L-rhamnose mutarotase, a bacterial enzyme that interconverts the alpha and beta forms of the sugar rhamnose, was the target for a minibinder of 93 residues. The site combined a helical stretch with neighbouring strands and loops, and mixed many acidic side chains with basic and hydrophobic ones.

The target's sequence was: MEIRNQESRISNSQEQSMFSRGLCMKLRPGCYAEYKRYHDELWPELAKSMSDNDVSMAIFRHGDRLFLHTAAPSEEHWARSRNVDVLDKWHEVMKALLETDENGEIIFDDLETAFEFGIFKD

The binder started as: MTYEEMLRAMARELARFMERLGRSIGRIGRRFYREIERVLQSRNRRMSARDRRERLRRIVRKYRKLVSADRRIGGRSRKLILRLLRRLMRFLI

Every structure and every effect on binding described here was computed, not measured.

In the starting model, Y3 and M6 of the binder's first helix lay against the target's helical stretch. Arginines on the third helix reached target D110 and E105. The fourth helix met the target between A79 and H91, and the binder's terminal I93 rested on target L23 and F108. Each candidate was made from, and compared with, the current lead, initially this starting design.

The first candidate carried the replacements R53K and I93Q, and was predicted to weaken binding greatly. Binder R53 had formed a salt bridge with target D110, while I93 had supplied hydrophobic packing and a backbone hydrogen bond to target R21. The variant could not be placed reliably. Lysine's shorter reach or glutamine's polarity might have been responsible.

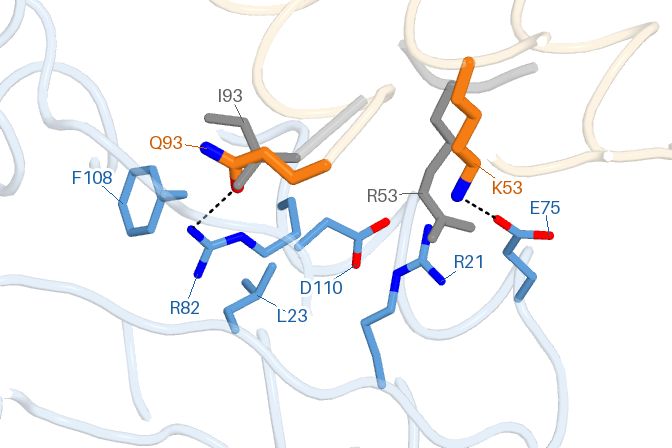
R53K and I93Q are shown with old side chains in gray, new ones in orange, and target residues including R21, L23, F108 and D110 in blue. Throughout, dashed lines are the polar contacts of just the one model drawn; the discussion ignores those that don't recur across predictions.

R53S, on its own, was predicted to weaken binding sharply. No dependable pose emerged. Serine is uncharged and too short to reproduce the bridge to target D110, which suggested that the starting arrangement relied on this arginine.

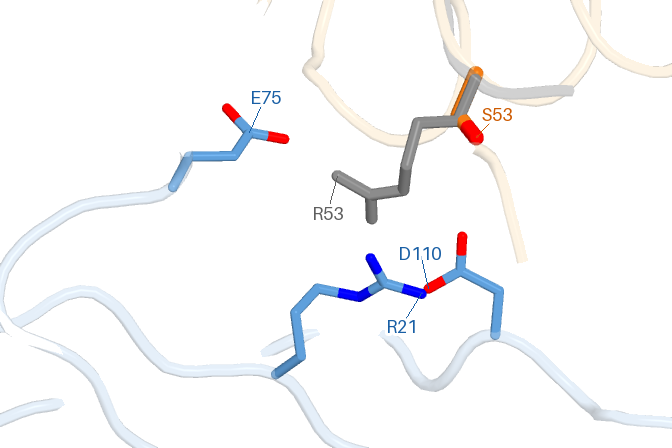
R53S is overlaid on the earlier pose, near target R21, E75 and D110.

For M6K with F91L, the prediction was weaker binding. Binder M6 had lain against target E76 and R80, and F91, in the fourth helix, against target A79. Lysine may have been unwelcome near R80, but the new pose was uncertain and neither replacement was tested alone.

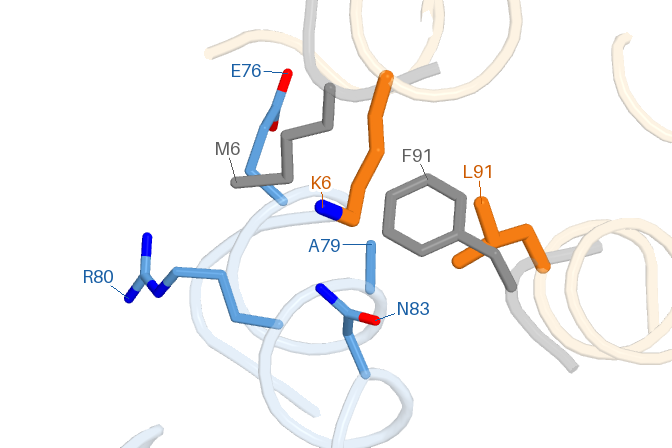
M6K and F91L appear with target E76, A79, R80 and N83.

Pairing R50N with R53W was predicted to weaken binding severely. Both third-helix arginines had engaged target D110, R50 through a hydrogen bond to its backbone. Removing their charges plausibly cost the helix its anchor, although there was no trustworthy pose to inspect.

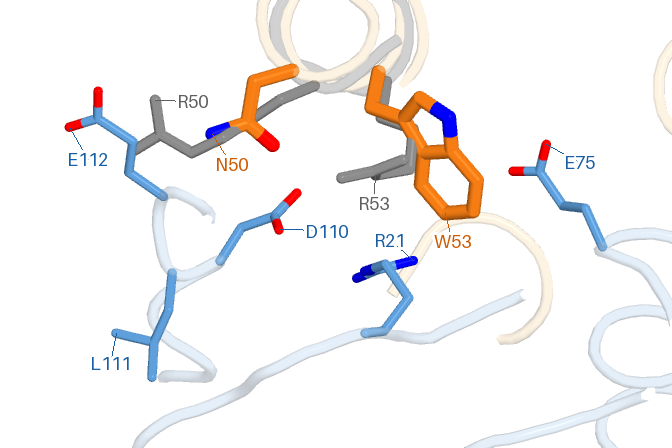
R50N and R53W are overlaid on the earlier pose, beside target R21, E75 and D110.

R50E alone brought a large predicted weakening of binding. It put a negative charge where arginine had touched the negative target D110, so repulsion was a reasonable explanation. The binder's placement was again unresolved.

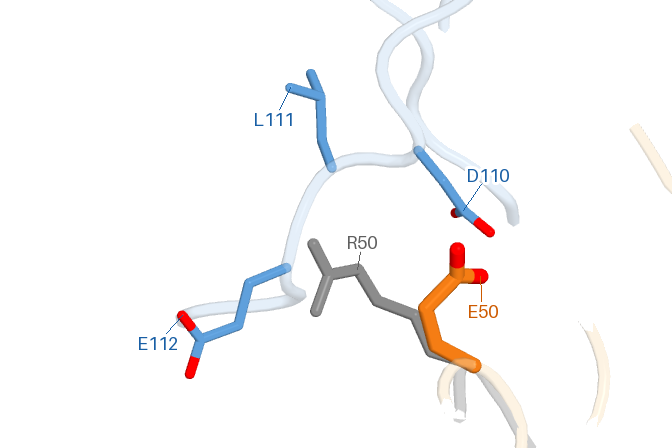
R50E is overlaid on the earlier pose, with target D110, L111 and E112.

F91M was predicted to strengthen binding, and this candidate became the current lead. Methionine covered target A79 as phenylalanine had, and binder R50 gained contact with target L111. A flexible hydrophobic chain may have fitted the helix surface better than a rigid ring.

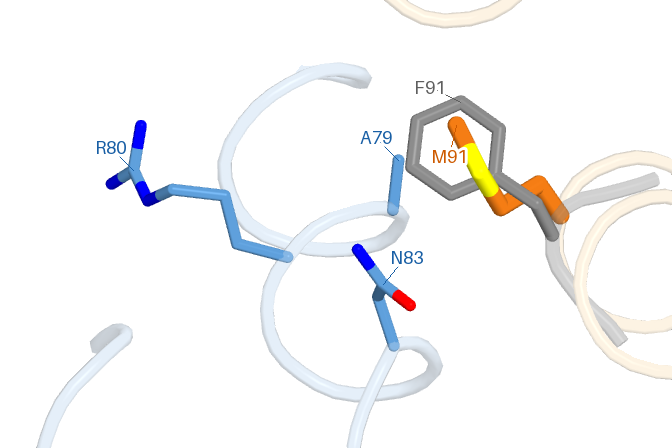
F91M is shown against target A79, R80 and N83.

With R57A, predicted binding weakened greatly. Alanine on the third helix could not keep the arginine's salt bridge to target D110, and binder R50 also lost its packing there. A new bridge from binder R86 to target E105 apparently did not compensate.

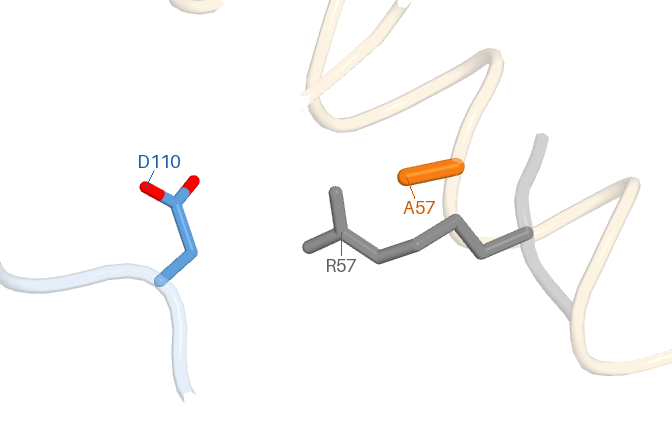
R57A appears beside target D110.

E54R and R90S together were predicted to weaken binding. Position 54 made no lasting contact in either form. Binder R90, on the fourth helix, had bridged to target D88, hydrogen bonded to the backbone of R82 and V84, and leaned on L87 and H91. Serine instead touched target R82 and made a backbone hydrogen bond to W78. The binder shifted, and its R50 let go of target D110. These losses may have outweighed the new contacts.

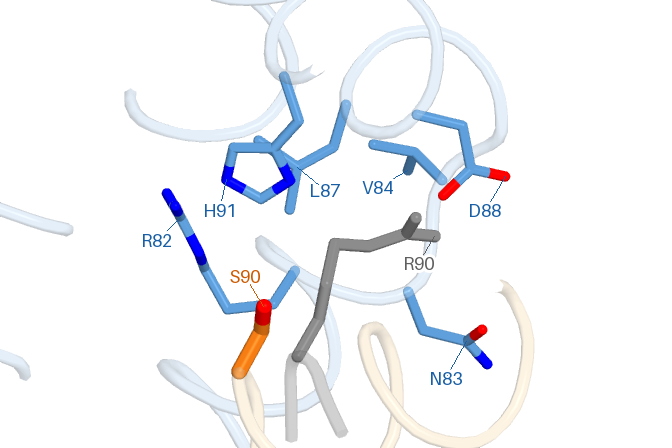
R90S is shown among target R82, V84, L87, D88 and H91.

Y3F and I93M together were predicted to strengthen binding, and both were carried forward. Phenylalanine kept tyrosine's contacts with target E75, E76 and A79, so the hydroxyl seemed dispensable. Methionine retained target R21 and F108 but lost L23, and binder R83 took over from R87 in bridging to target D85. These contacts did not clearly explain the gain.

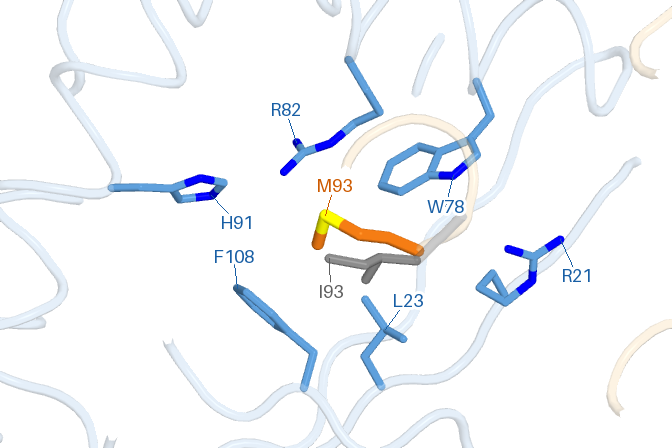
I93M appears with target R21, L23, W78 and F108.

The combination of R87H and M93L weakened predicted binding. Histidine on the fourth helix kept the hydrogen bond to target N83 and added contacts with V84 and D85, while leucine preserved methionine's contacts with target R21 and F108. Nothing there accounted for the decline, though losing a positive charge near acidic residues may have mattered.

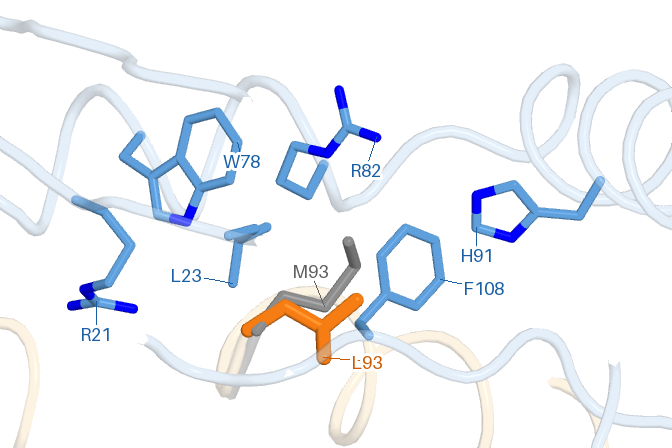
M93L is shown near target R21, L23, W78 and F108.

A candidate with V60T, S68H and R90S was predicted to strengthen binding, and took over as the current lead. Position 60 had no stable contact before or after. Histidine 68, on the third helix, reached target N103 and E105 where serine had not, hydrogen bonding to E105. Binder S90 again traded arginine's network for target W78 and R82, and the pose shifted: binder R50 left target D110, and binder R53 bridged to target E75. Since R90S had also appeared in a losing candidate, its companions probably mattered, with H68 a plausible but unproven contributor.

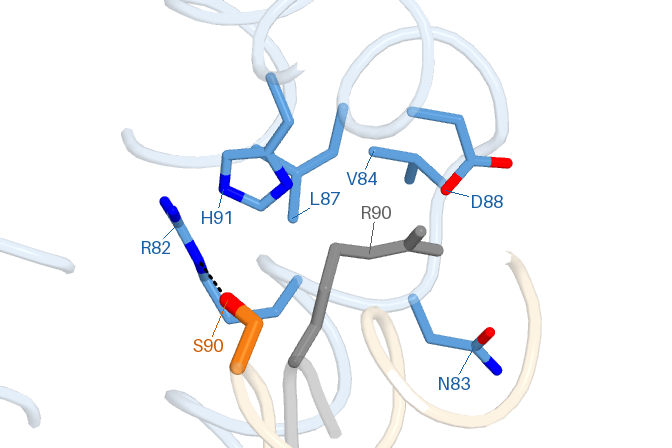
R90S appears with target R82, N83, V84 and D88.

M6Q with H68T was predicted to weaken binding substantially. Glutamine kept target A79 and R80 but lost E76. Threonine held target N103 but not E105, and binder R64 lost its bridge to E105 too. A looser hold on that glutamate, a more polar position 6, or both could explain the result.

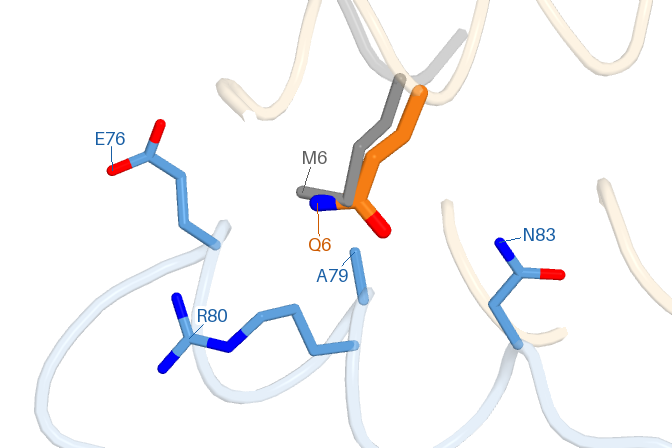
M6Q is shown beside target E76, A79, R80 and N83.

Predicted binding weakened steeply with R86K and M93L. Lysine on the fourth helix still bridged to target E105 and added E92, but binder R64 and H68 lost their polar bonds to E105. Leucine touched target F108, whereas methionine in the current lead had touched L23 and W78. M93L had now featured in two setbacks, though never alone.

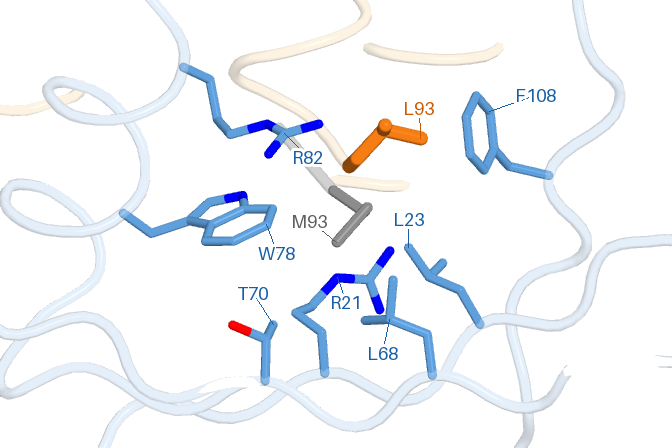
M93L appears among target R21, L23, W78 and F108.

R57W was predicted to weaken binding greatly. The salt bridge to target D110 vanished, tryptophan found no lasting partner, and binder M93 exchanged target W78 for F108. A bulky ring seemed poorly suited to this charged patch.

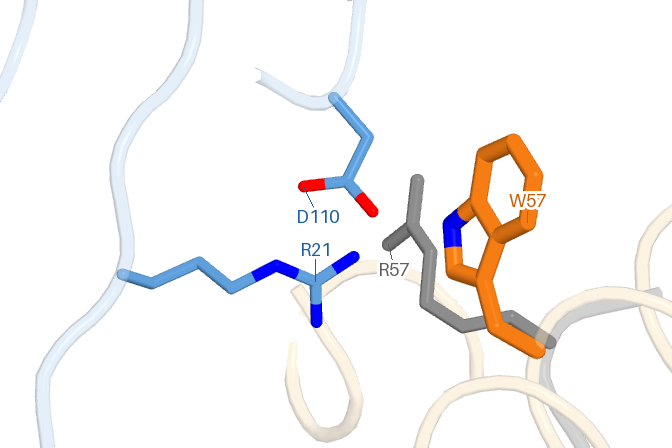
R57W is shown with target R21 and D110.

R64K left predicted binding essentially unchanged, and was not kept. Lysine reproduced the arginine's packing and salt bridge with target E105, suggesting that either positive side chain could serve at this third-helix position.

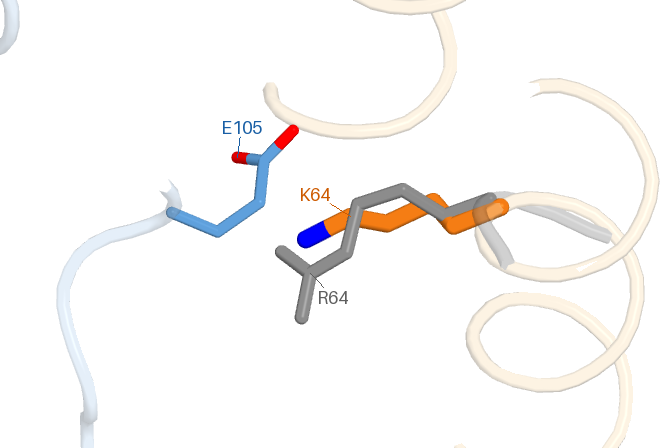
R64K appears next to target E105.

R57A, tried on the current lead, made little difference to predicted binding and was not adopted. The bridge to target D110 disappeared, as it had when the same replacement was so costly earlier. Perhaps the shifted binder depended on it less, or new contacts from binder M93 to target W78's region and F108 compensated. By implication, tryptophan's penalty had involved more than the missing bridge.

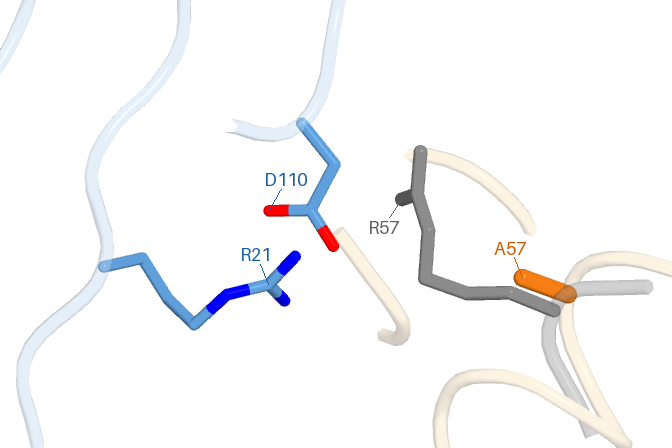
R57A is shown near target R21 and D110.

For M91H, the model predicted much weaker binding. Methionine had nestled against target A79, R82 and N83, and with histidine no reliable pose was found. A rigid, polar ring was probably a poor substitute, consistent with the earlier preference for methionine over phenylalanine.

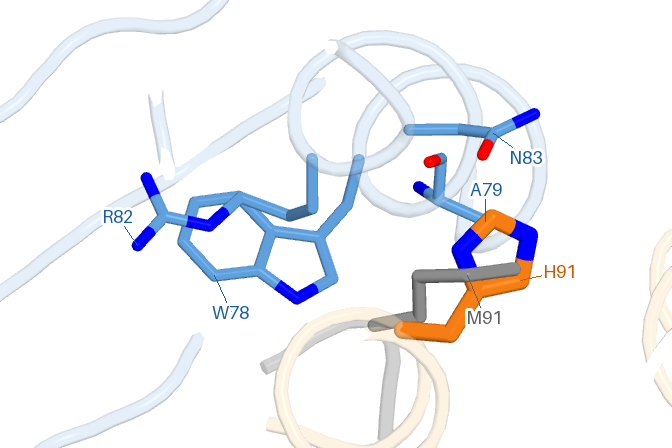
M91H appears with target W78, A79, R82 and N83.

A49K with E54R was predicted to strengthen binding, and both third-helix replacements were kept. Alanine had only grazed target E75, whereas lysine lay against it. Binder E54 had sat near the similarly negative target D110, and arginine removed that pairing without forming a stable contact. Better charge matching was a likely explanation, though the two effects could not be separated.

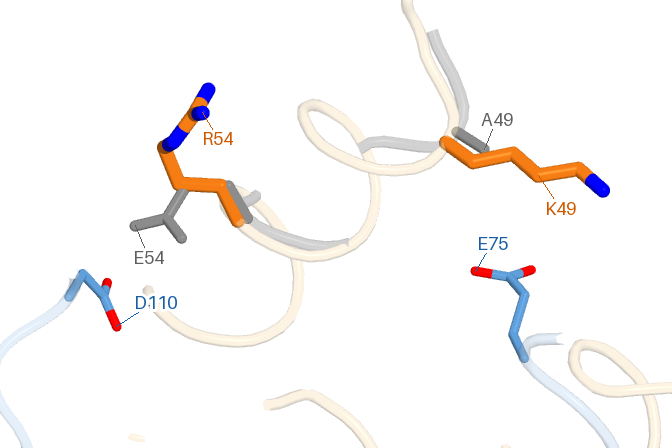
A49K and E54R are shown with target E75 and D110.

That candidate was the best overall, with far stronger predicted binding than the start. It carried Y3F, A49K, E54R, V60T, S68H, R90S, F91M and I93M.

Its sequence was: MTFEEMLRAMARELARFMERLGRSIGRIGRRFYREIERVLQSRNRRMSKRDRRRRLRRITRKYRKLVHADRRIGGRSRKLILRLLRRLMSMLM

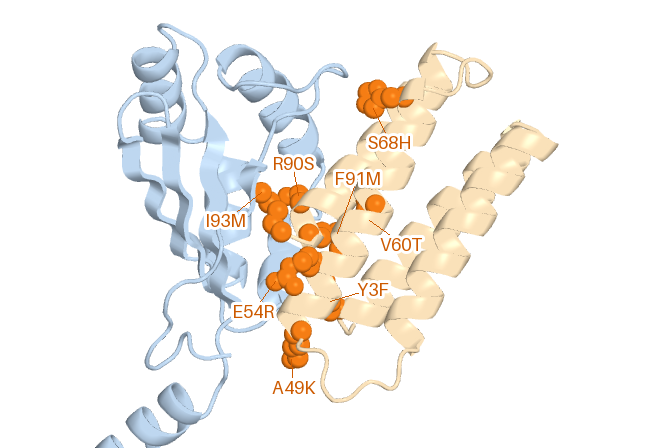
The whole final complex is shown with the target in pale blue, the binder in pale orange, and side chains that differ from the start as orange spheres.

What, then, did this target want? The predictions favored a positive third helix facing its acidic residues: binder K49, R52 and R53 at target E75, binder R50 at target E116, and binder R57 at target D110, although that bridge became dispensable. Around target E105, they favored arginine or lysine at binder position 64, together with H68 and R86. Binder R87 supplied positive charge for target D85 and D88.

For packing, the predictions favored an aromatic ring at binder position 3 and methionines at 6 and 91 against the target's helical stretch, with another methionine at 93 against target L23, W78 and F108. Serine at 90 succeeded only alongside T60 and H68. The predictions disfavored an acid at 50, serine at 53, tryptophan at 57 and histidine at 91, as well as combinations that put polar side chains at 6 or 93, or leucine at 93. Several of these preferences rested on replacements made together, and a contact's predicted value could change as the rest of the binder changed.